Editing a minibinder against ATP synthase subunit delta

The target was ATP synthase subunit delta from Bacteroidales, possibly just one domain of it.

Target sequence: MNVGIIASRYATALLKLVDETGSGEAIASQVETICRVLSEIPEFQRDIDNPSIPSARKLGLFDASLDGKMAPELHKFVKLLIRNGRIGYAHRVLTTFINEYYHSRHIMRATLVVADPTLLTAEPVDAPTLESRLRALIEKETGDRLILKTKVDPSLIGGFVFEVEDTVLDASVVRQLDVIRHQLKEMNRRIV

Starting binder: DYLEKLKIIFKIIDKKLKKELKKVEKSGGKKSKRQIKNIKIFMKVLKIIFKKMKKIAKKKKKKQ

In silico complex, binder last:
Amino acid sequence: MNVGIIASRYATALLKLVDETGSGEAIASQVETICRVLSEIPEFQRDIDNPSIPSARKLGLFDASLDGKMAPELHKFVKLLIRNGRIGYAHRVLTTFINEYYHSRHIMRATLVVADPTLLTAEPVDAPTLESRLRALIEKETGDRLILKTKVDPSLIGGFVFEVEDTVLDASVVRQLDVIRHQLKEMNRRIV
Amino acid sequence: DYLEKLKIIFKIIDKKLKKELKKVEKSGGKKSKRQIKNIKIFMKVLKIIFKKMKKIAKKKKKKQ
């Protein structure tokens, strides 16, 4: 069974549910929170996958991720996944839902990681920020509104990383140094 | 000499993006159209960000 097909089917069901109830913004916000917690806490997925843990306790983990404020529509959907033996796919299902939800709203979500925080400043003071220039580019090229998350990571040494959904543009110095290091190892093996 | 290294990195990544674009264009289909759109956006994002990186690098060199 293709996990991508299963995830798409359940994500489509959740999309239809939020359309029917008009609850899309609230559900999308809660799904983003759950997906973040799943990414940050590996034990969450382990507990979901553990057959010794009762279904009610698994459901409680999702609700706890939302401080006990899980919307009824999402609560019902998570119960459906548990009943159908598909709770192990929850992270994939919810990620697929979020991507398709924002696509339907013409919203592009991106992350920009920079090595040097001066890249993010308005300099000169009256000049457009990098964020505003990227927003204008995205709107012109796609018609989408950009939601941009920025981070500073000096370990890149220089350059940047730009991510849209699951696609990553790694333009960092540390990445290029790793590529050069790999190329030198390949040359040495061929000489021998 | 940081500025020259930035130009080399830009050329390498720009070349990889162009190669990937041609590869996806041969595939065809709906997913390929989305991928083509995203790659073209990345090529433009690369230019915008590297232009600012070069400007910052030039300012730091002049101050020294």

All structures and binding effects here are a model's predictions, not measurements.

The first variant was R34L+I41E, both in the binder's second helix. R34 had formed a salt bridge with target E100, and I41 had packed on target T142. The predicted interaction was far weaker than the starting design's, so the start remained the incumbent. No reliable pose emerged. Losing the salt bridge or putting an acid near target E141 could each have hurt.

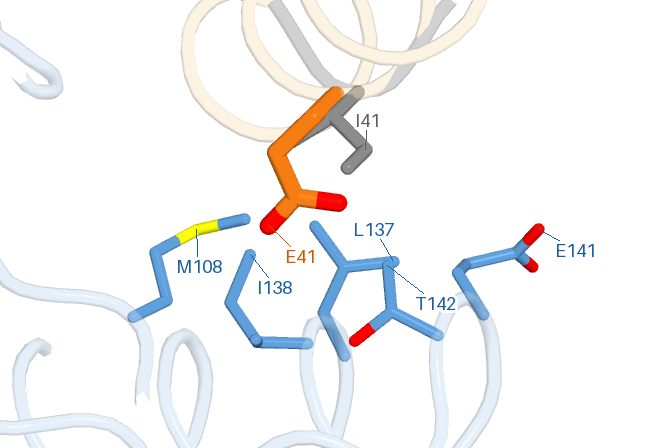
I41E laid onto the earlier pose near target M108, E141 and T142, with the old side chain gray, the new one orange and target residues blue. In every panel, a dashed line is a polar contact in that particular model; the discussion ignores those that don't recur across predictions.

I9M changed a first-helix residue that had touched target V173 and Q176. The binder was expected to attach more firmly, and this became the incumbent. M9 lay against target A171, S172 and V173, so the longer, flexible side chain probably fitted that surface better.

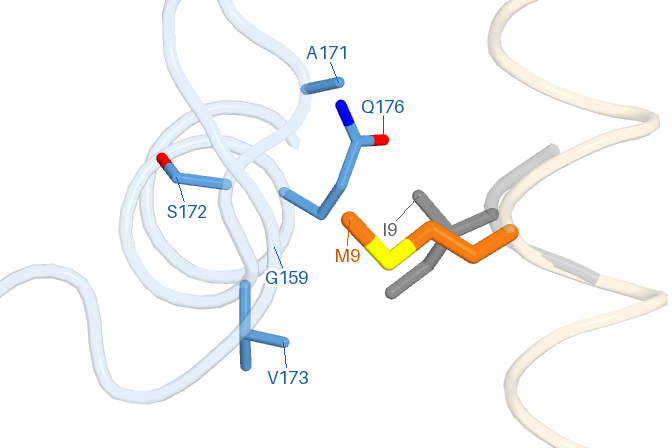
I9M beside target A171, S172, V173 and Q176.

Next came L17F+K52S. In the first helix, L17 had packed on target L169 and I191. In the second, K52 had packed on target L119 and hydrogen-bonded to the backbone of L119 and T121. Modelled binding moved sharply downward. F17 kept only L169, while S52 traded the lysine's contacts for a hydrogen bond to target R133. Serine was probably too short to cover L119, though the phenylalanine may also have cost something.

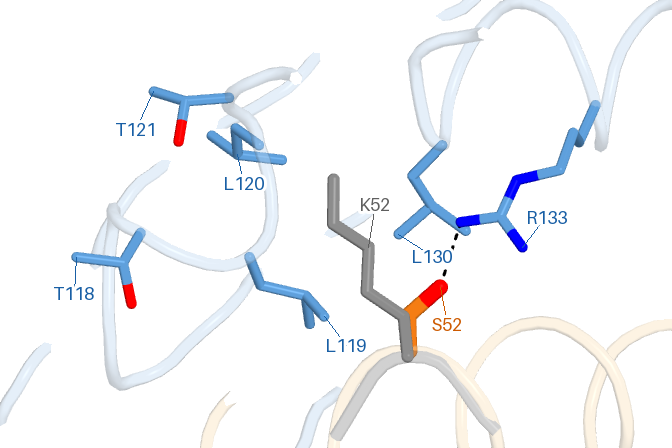
K52S near target L119, T121 and R133.

L46V+K52G shortened that same lysine along with second-helix L46, which had rested on target F160. The predicted call was worse. V46 only grazed target F160 and L169, and G52 hardly reached L119. Both edits removed packing, and both residues favor a helix less than those they replaced.

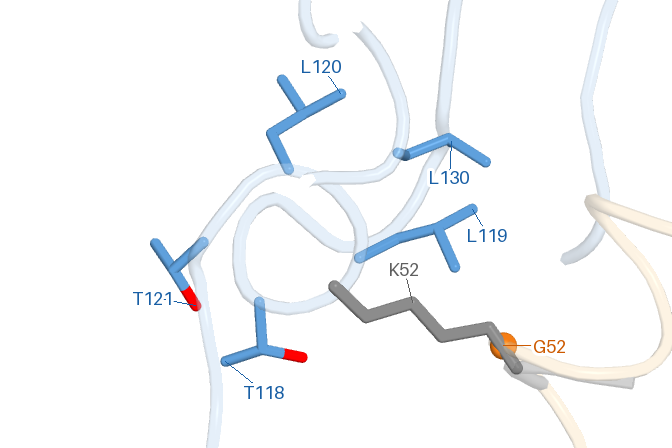
K52G near target L119, T121 and L130.

I49T+M53N changed neighboring turns of the second helix, where I49 had packed on target L119, L130 and F160, and M53 on L119 and G159. The computed interaction was much weaker than the incumbent's. T49 lost L119, N53 lost G159, and binder L17 came off target L169. Smaller polar side chains likely made poor cover for this greasy patch.

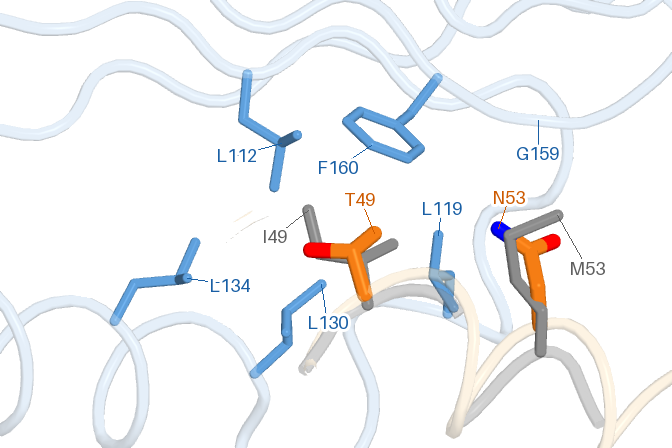
I49T+M53N among target L119, L130, G159 and F160.

F42Y+M53F paired an aromatic at position 53 with an added hydroxyl on second-helix F42, which had touched target F162, V164, T167, V168, L169 and I191. The binder was predicted to attach far less firmly. There was no trustworthy pose to read. A buried hydroxyl or a rigid ring replacing flexible methionine could each have spoiled the fit.

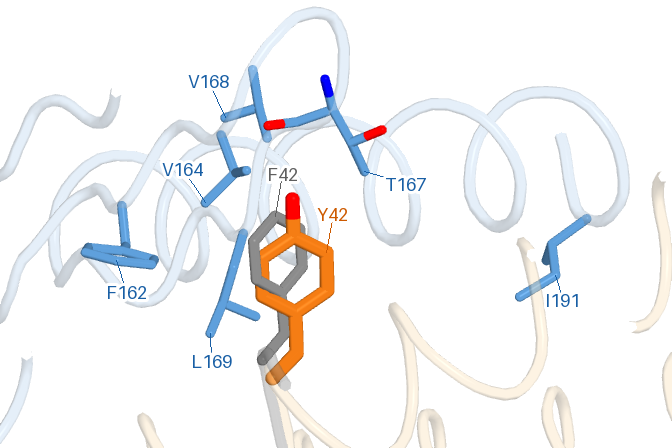
F42Y near target F162, V164, T167 and L169.

I39L+K52L changed second-helix I39, which had only brushed target I191, and again replaced the lysine lying on target L119. Modelled binding moved neither up nor down, and the incumbent stayed. L39 had no steady contact, L52 packed on target L119 and L130, and binder N38 picked up target V164. Compared with serine and glycine, leucine suggested that nonpolar packing at 52 could substitute for the backbone hydrogen bonds.

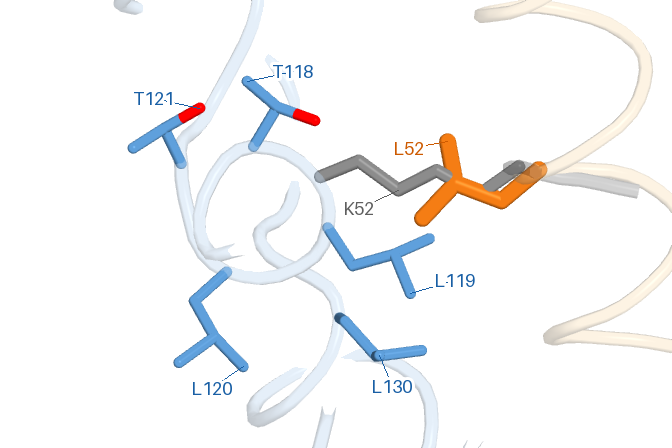
K52L beside target L119 and L130.

L17T+V45T put threonine where L17 had touched target L169 and I191, and where second-helix V45 had packed on target L134 and F162. The computed verdict was far worse. T17 scarcely reached L169. T45 kept valine's partners but set a hydroxyl against nonpolar side chains, a plausible penalty that this pair could not isolate.

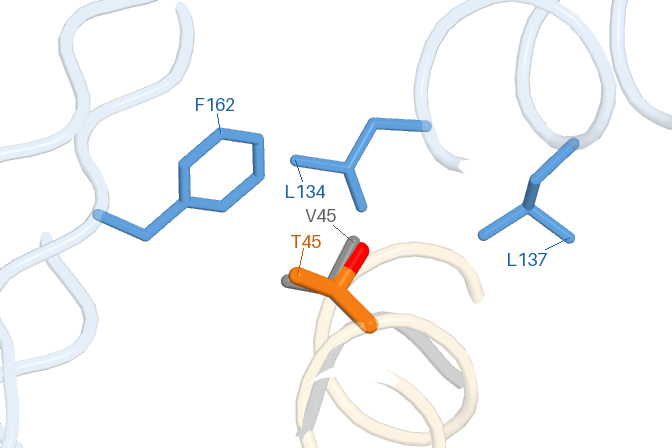
V45T near target L134, L137 and F162.

R34E+I48V reversed the charge that had paired with target E100 and trimmed second-helix I48, which had packed on target R133, L134 and L137. The predicted interaction was weaker than the incumbent's. E34 lost the salt bridge and sat near the like-charged target E165, while V48 retained only L134. Repulsion and lost packing were both likely contributors.

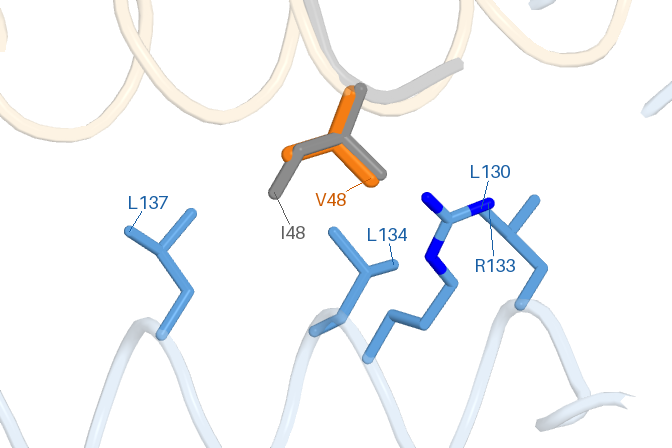
I48V near target R133, L134 and L137.

In K16E+I49Y, first-helix K16 had touched target V192, and I49 had sat among target L119, L130 and F160. The binder was expected to hold less firmly. E16 had no steady contact. Y49 packed on target L119, G159 and F160 and hydrogen-bonded to the G159 backbone. Binder F10, V45 and L46 gained contacts, but K52 lost its bond to target L119, M53 left G159 and I56 left T118. The large ring may have displaced that end of the helix.

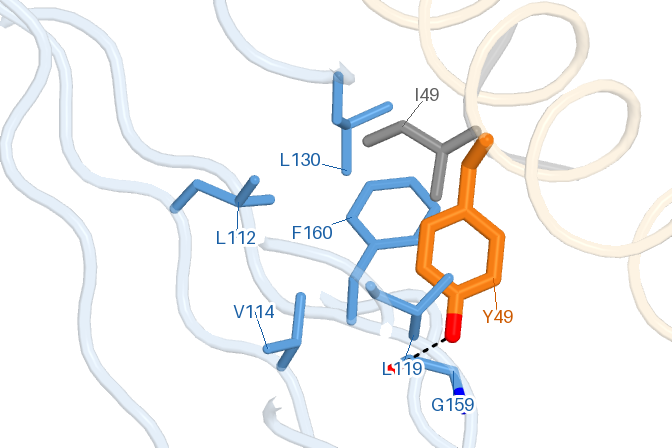
I49Y among target L119, L130, G159 and F160.

I8R changed a first-helix residue with no steady target contact. Computed binding stayed about level, and the edit was not kept. R8 made no steady contact either, which probably explained the tolerance.

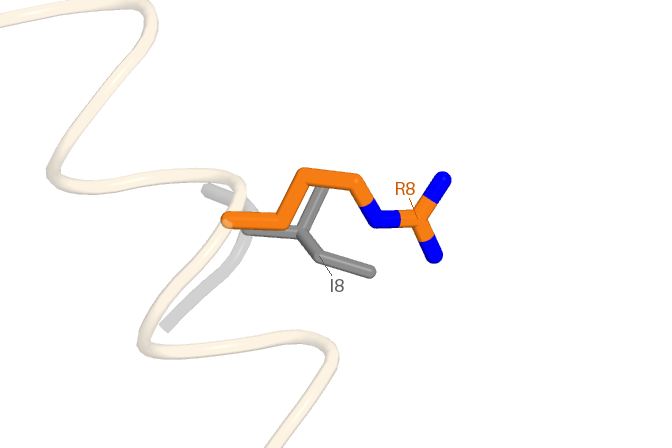
I8R, with no target residue close enough to be drawn.

K16R+K44G replaced the lysine on target V192 and second-helix K44, which had packed on target L137 and E141 and formed a salt bridge with the latter. The predicted call was better, and both edits entered the incumbent. R16 only skimmed target Q176, and G44 barely reached L137. The contacts did not explain the gain, though the salt bridge appeared dispensable.

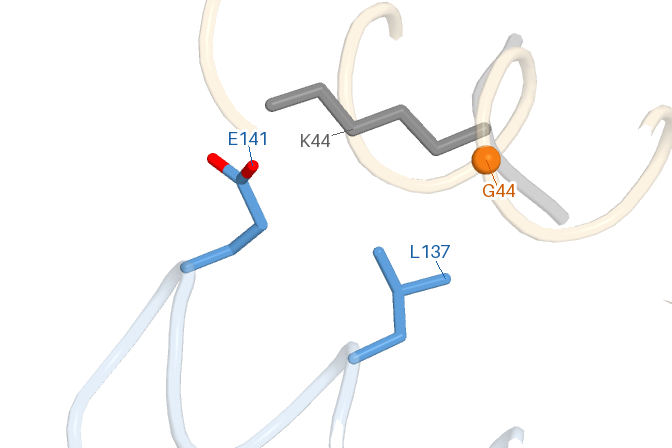
K44G near target L137 and E141.

L17N+N38Y changed L17, then resting on target L169, and second-helix N38, which had lightly touched target E165 and T167. The modelled interaction roughly matched the incumbent's, so neither edit was kept. N17 nearly lost L169, while Y38 packed on target M108, V164, E165 and T167 and hydrogen-bonded to E165. A gain at 38 may have offset a loss at 17, or neither mattered much.

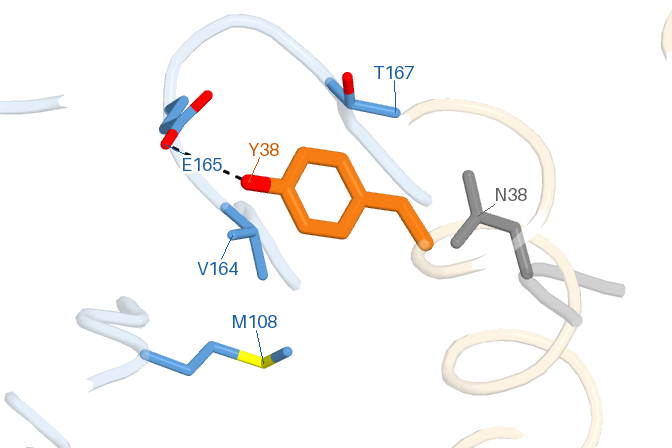
N38Y beside target M108, V164, E165 and T167.

L17F+I48E replaced the leucine on target L169 and the isoleucine on target R133, L134 and L137. The binder was predicted to attach much less firmly. F17 still touched L169, and E48 formed a salt bridge with R133 and kept L134, but lost L137. Binder I49 also lost target L112, K52 lost its bond to L119, and K51 sat near the like-charged R133. The new charge pair perhaps could not repay lost packing, although F17, now in two poor variants, was equally suspect.

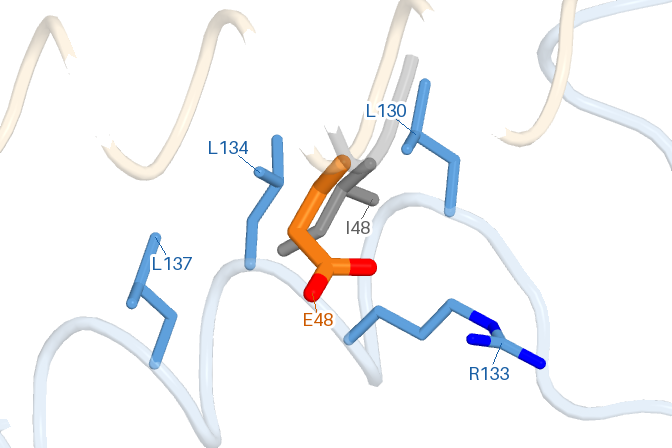
I48E near target R133, L134 and L137.

K5F+F42L changed first-helix K5, which had no steady contact, and F42, which had packed on target F162, V164, T167, V168 and L169. Modelled binding moved upward, making this the incumbent. F5 reached target V173, and L42 kept the old partners except V168. Binder N38 gained packing on target V164 and a hydrogen bond to E165, and L46 gained L169. Either the added nonpolar contact at 5 or closer seating around the smaller leucine could have helped.

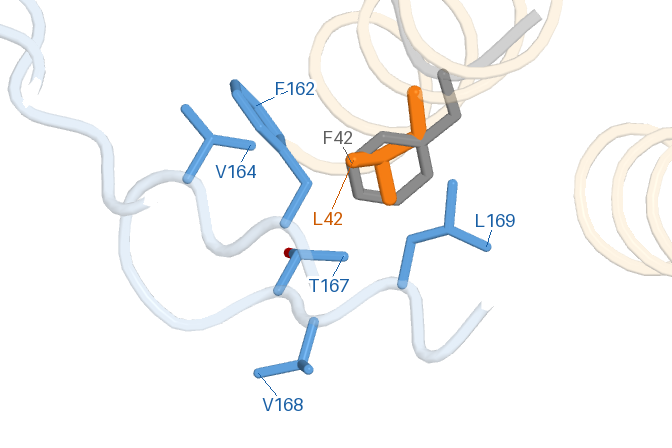
F42L among target F162, V164, T167 and L169.

The best design overall carried K5F+I9M+K16R+F42L+K44G. It was predicted to bind far better than the start, with a confidently modelled interface.

Final binder: DYLEFLKIMFKIIDKRLKKELKKVEKSGGKKSKRQIKNIKILMGVLKIIFKKMKKIAKKKKKKQ

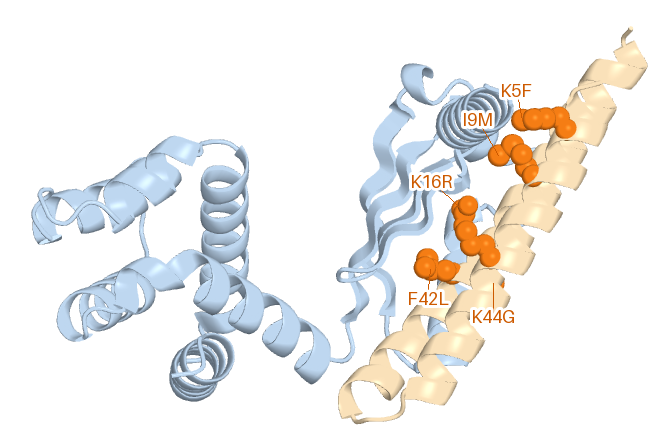
The final complex, with the target pale blue, the binder pale orange and side chains that differ from the start as orange spheres.

For this target, the predictions favored a mostly nonpolar face on the binder's second helix: L42, V45 and L46 over target F160, F162, V164 and L169, I48 against target L134 and L137, and I49 and M53 across target L130, F160, G159 and L119. Position 52 suited a side chain long enough to cover target L119, either lysine or leucine. On the first helix, they favored F5 and M9 on target V173, with I13 on A171 and L17 on L169 retained. Only methionine at 9 earned its credit alone.

At the edges, the favored design kept binder R34 paired with target E100 and K60 with D116, though the latter was never varied. It did without the salt bridge from 44, and position 8 tolerated arginine.

The predictions argued against polar or shortened side chains at 41, 45, 46, 48, 49 and 53, very small ones at 52, and removing the positive charge at 34. They also disfavored tyrosine at 42 or 49 and phenylalanine at 17 or 53. All these warnings came from paired edits, so the blame on any one position remains an inference.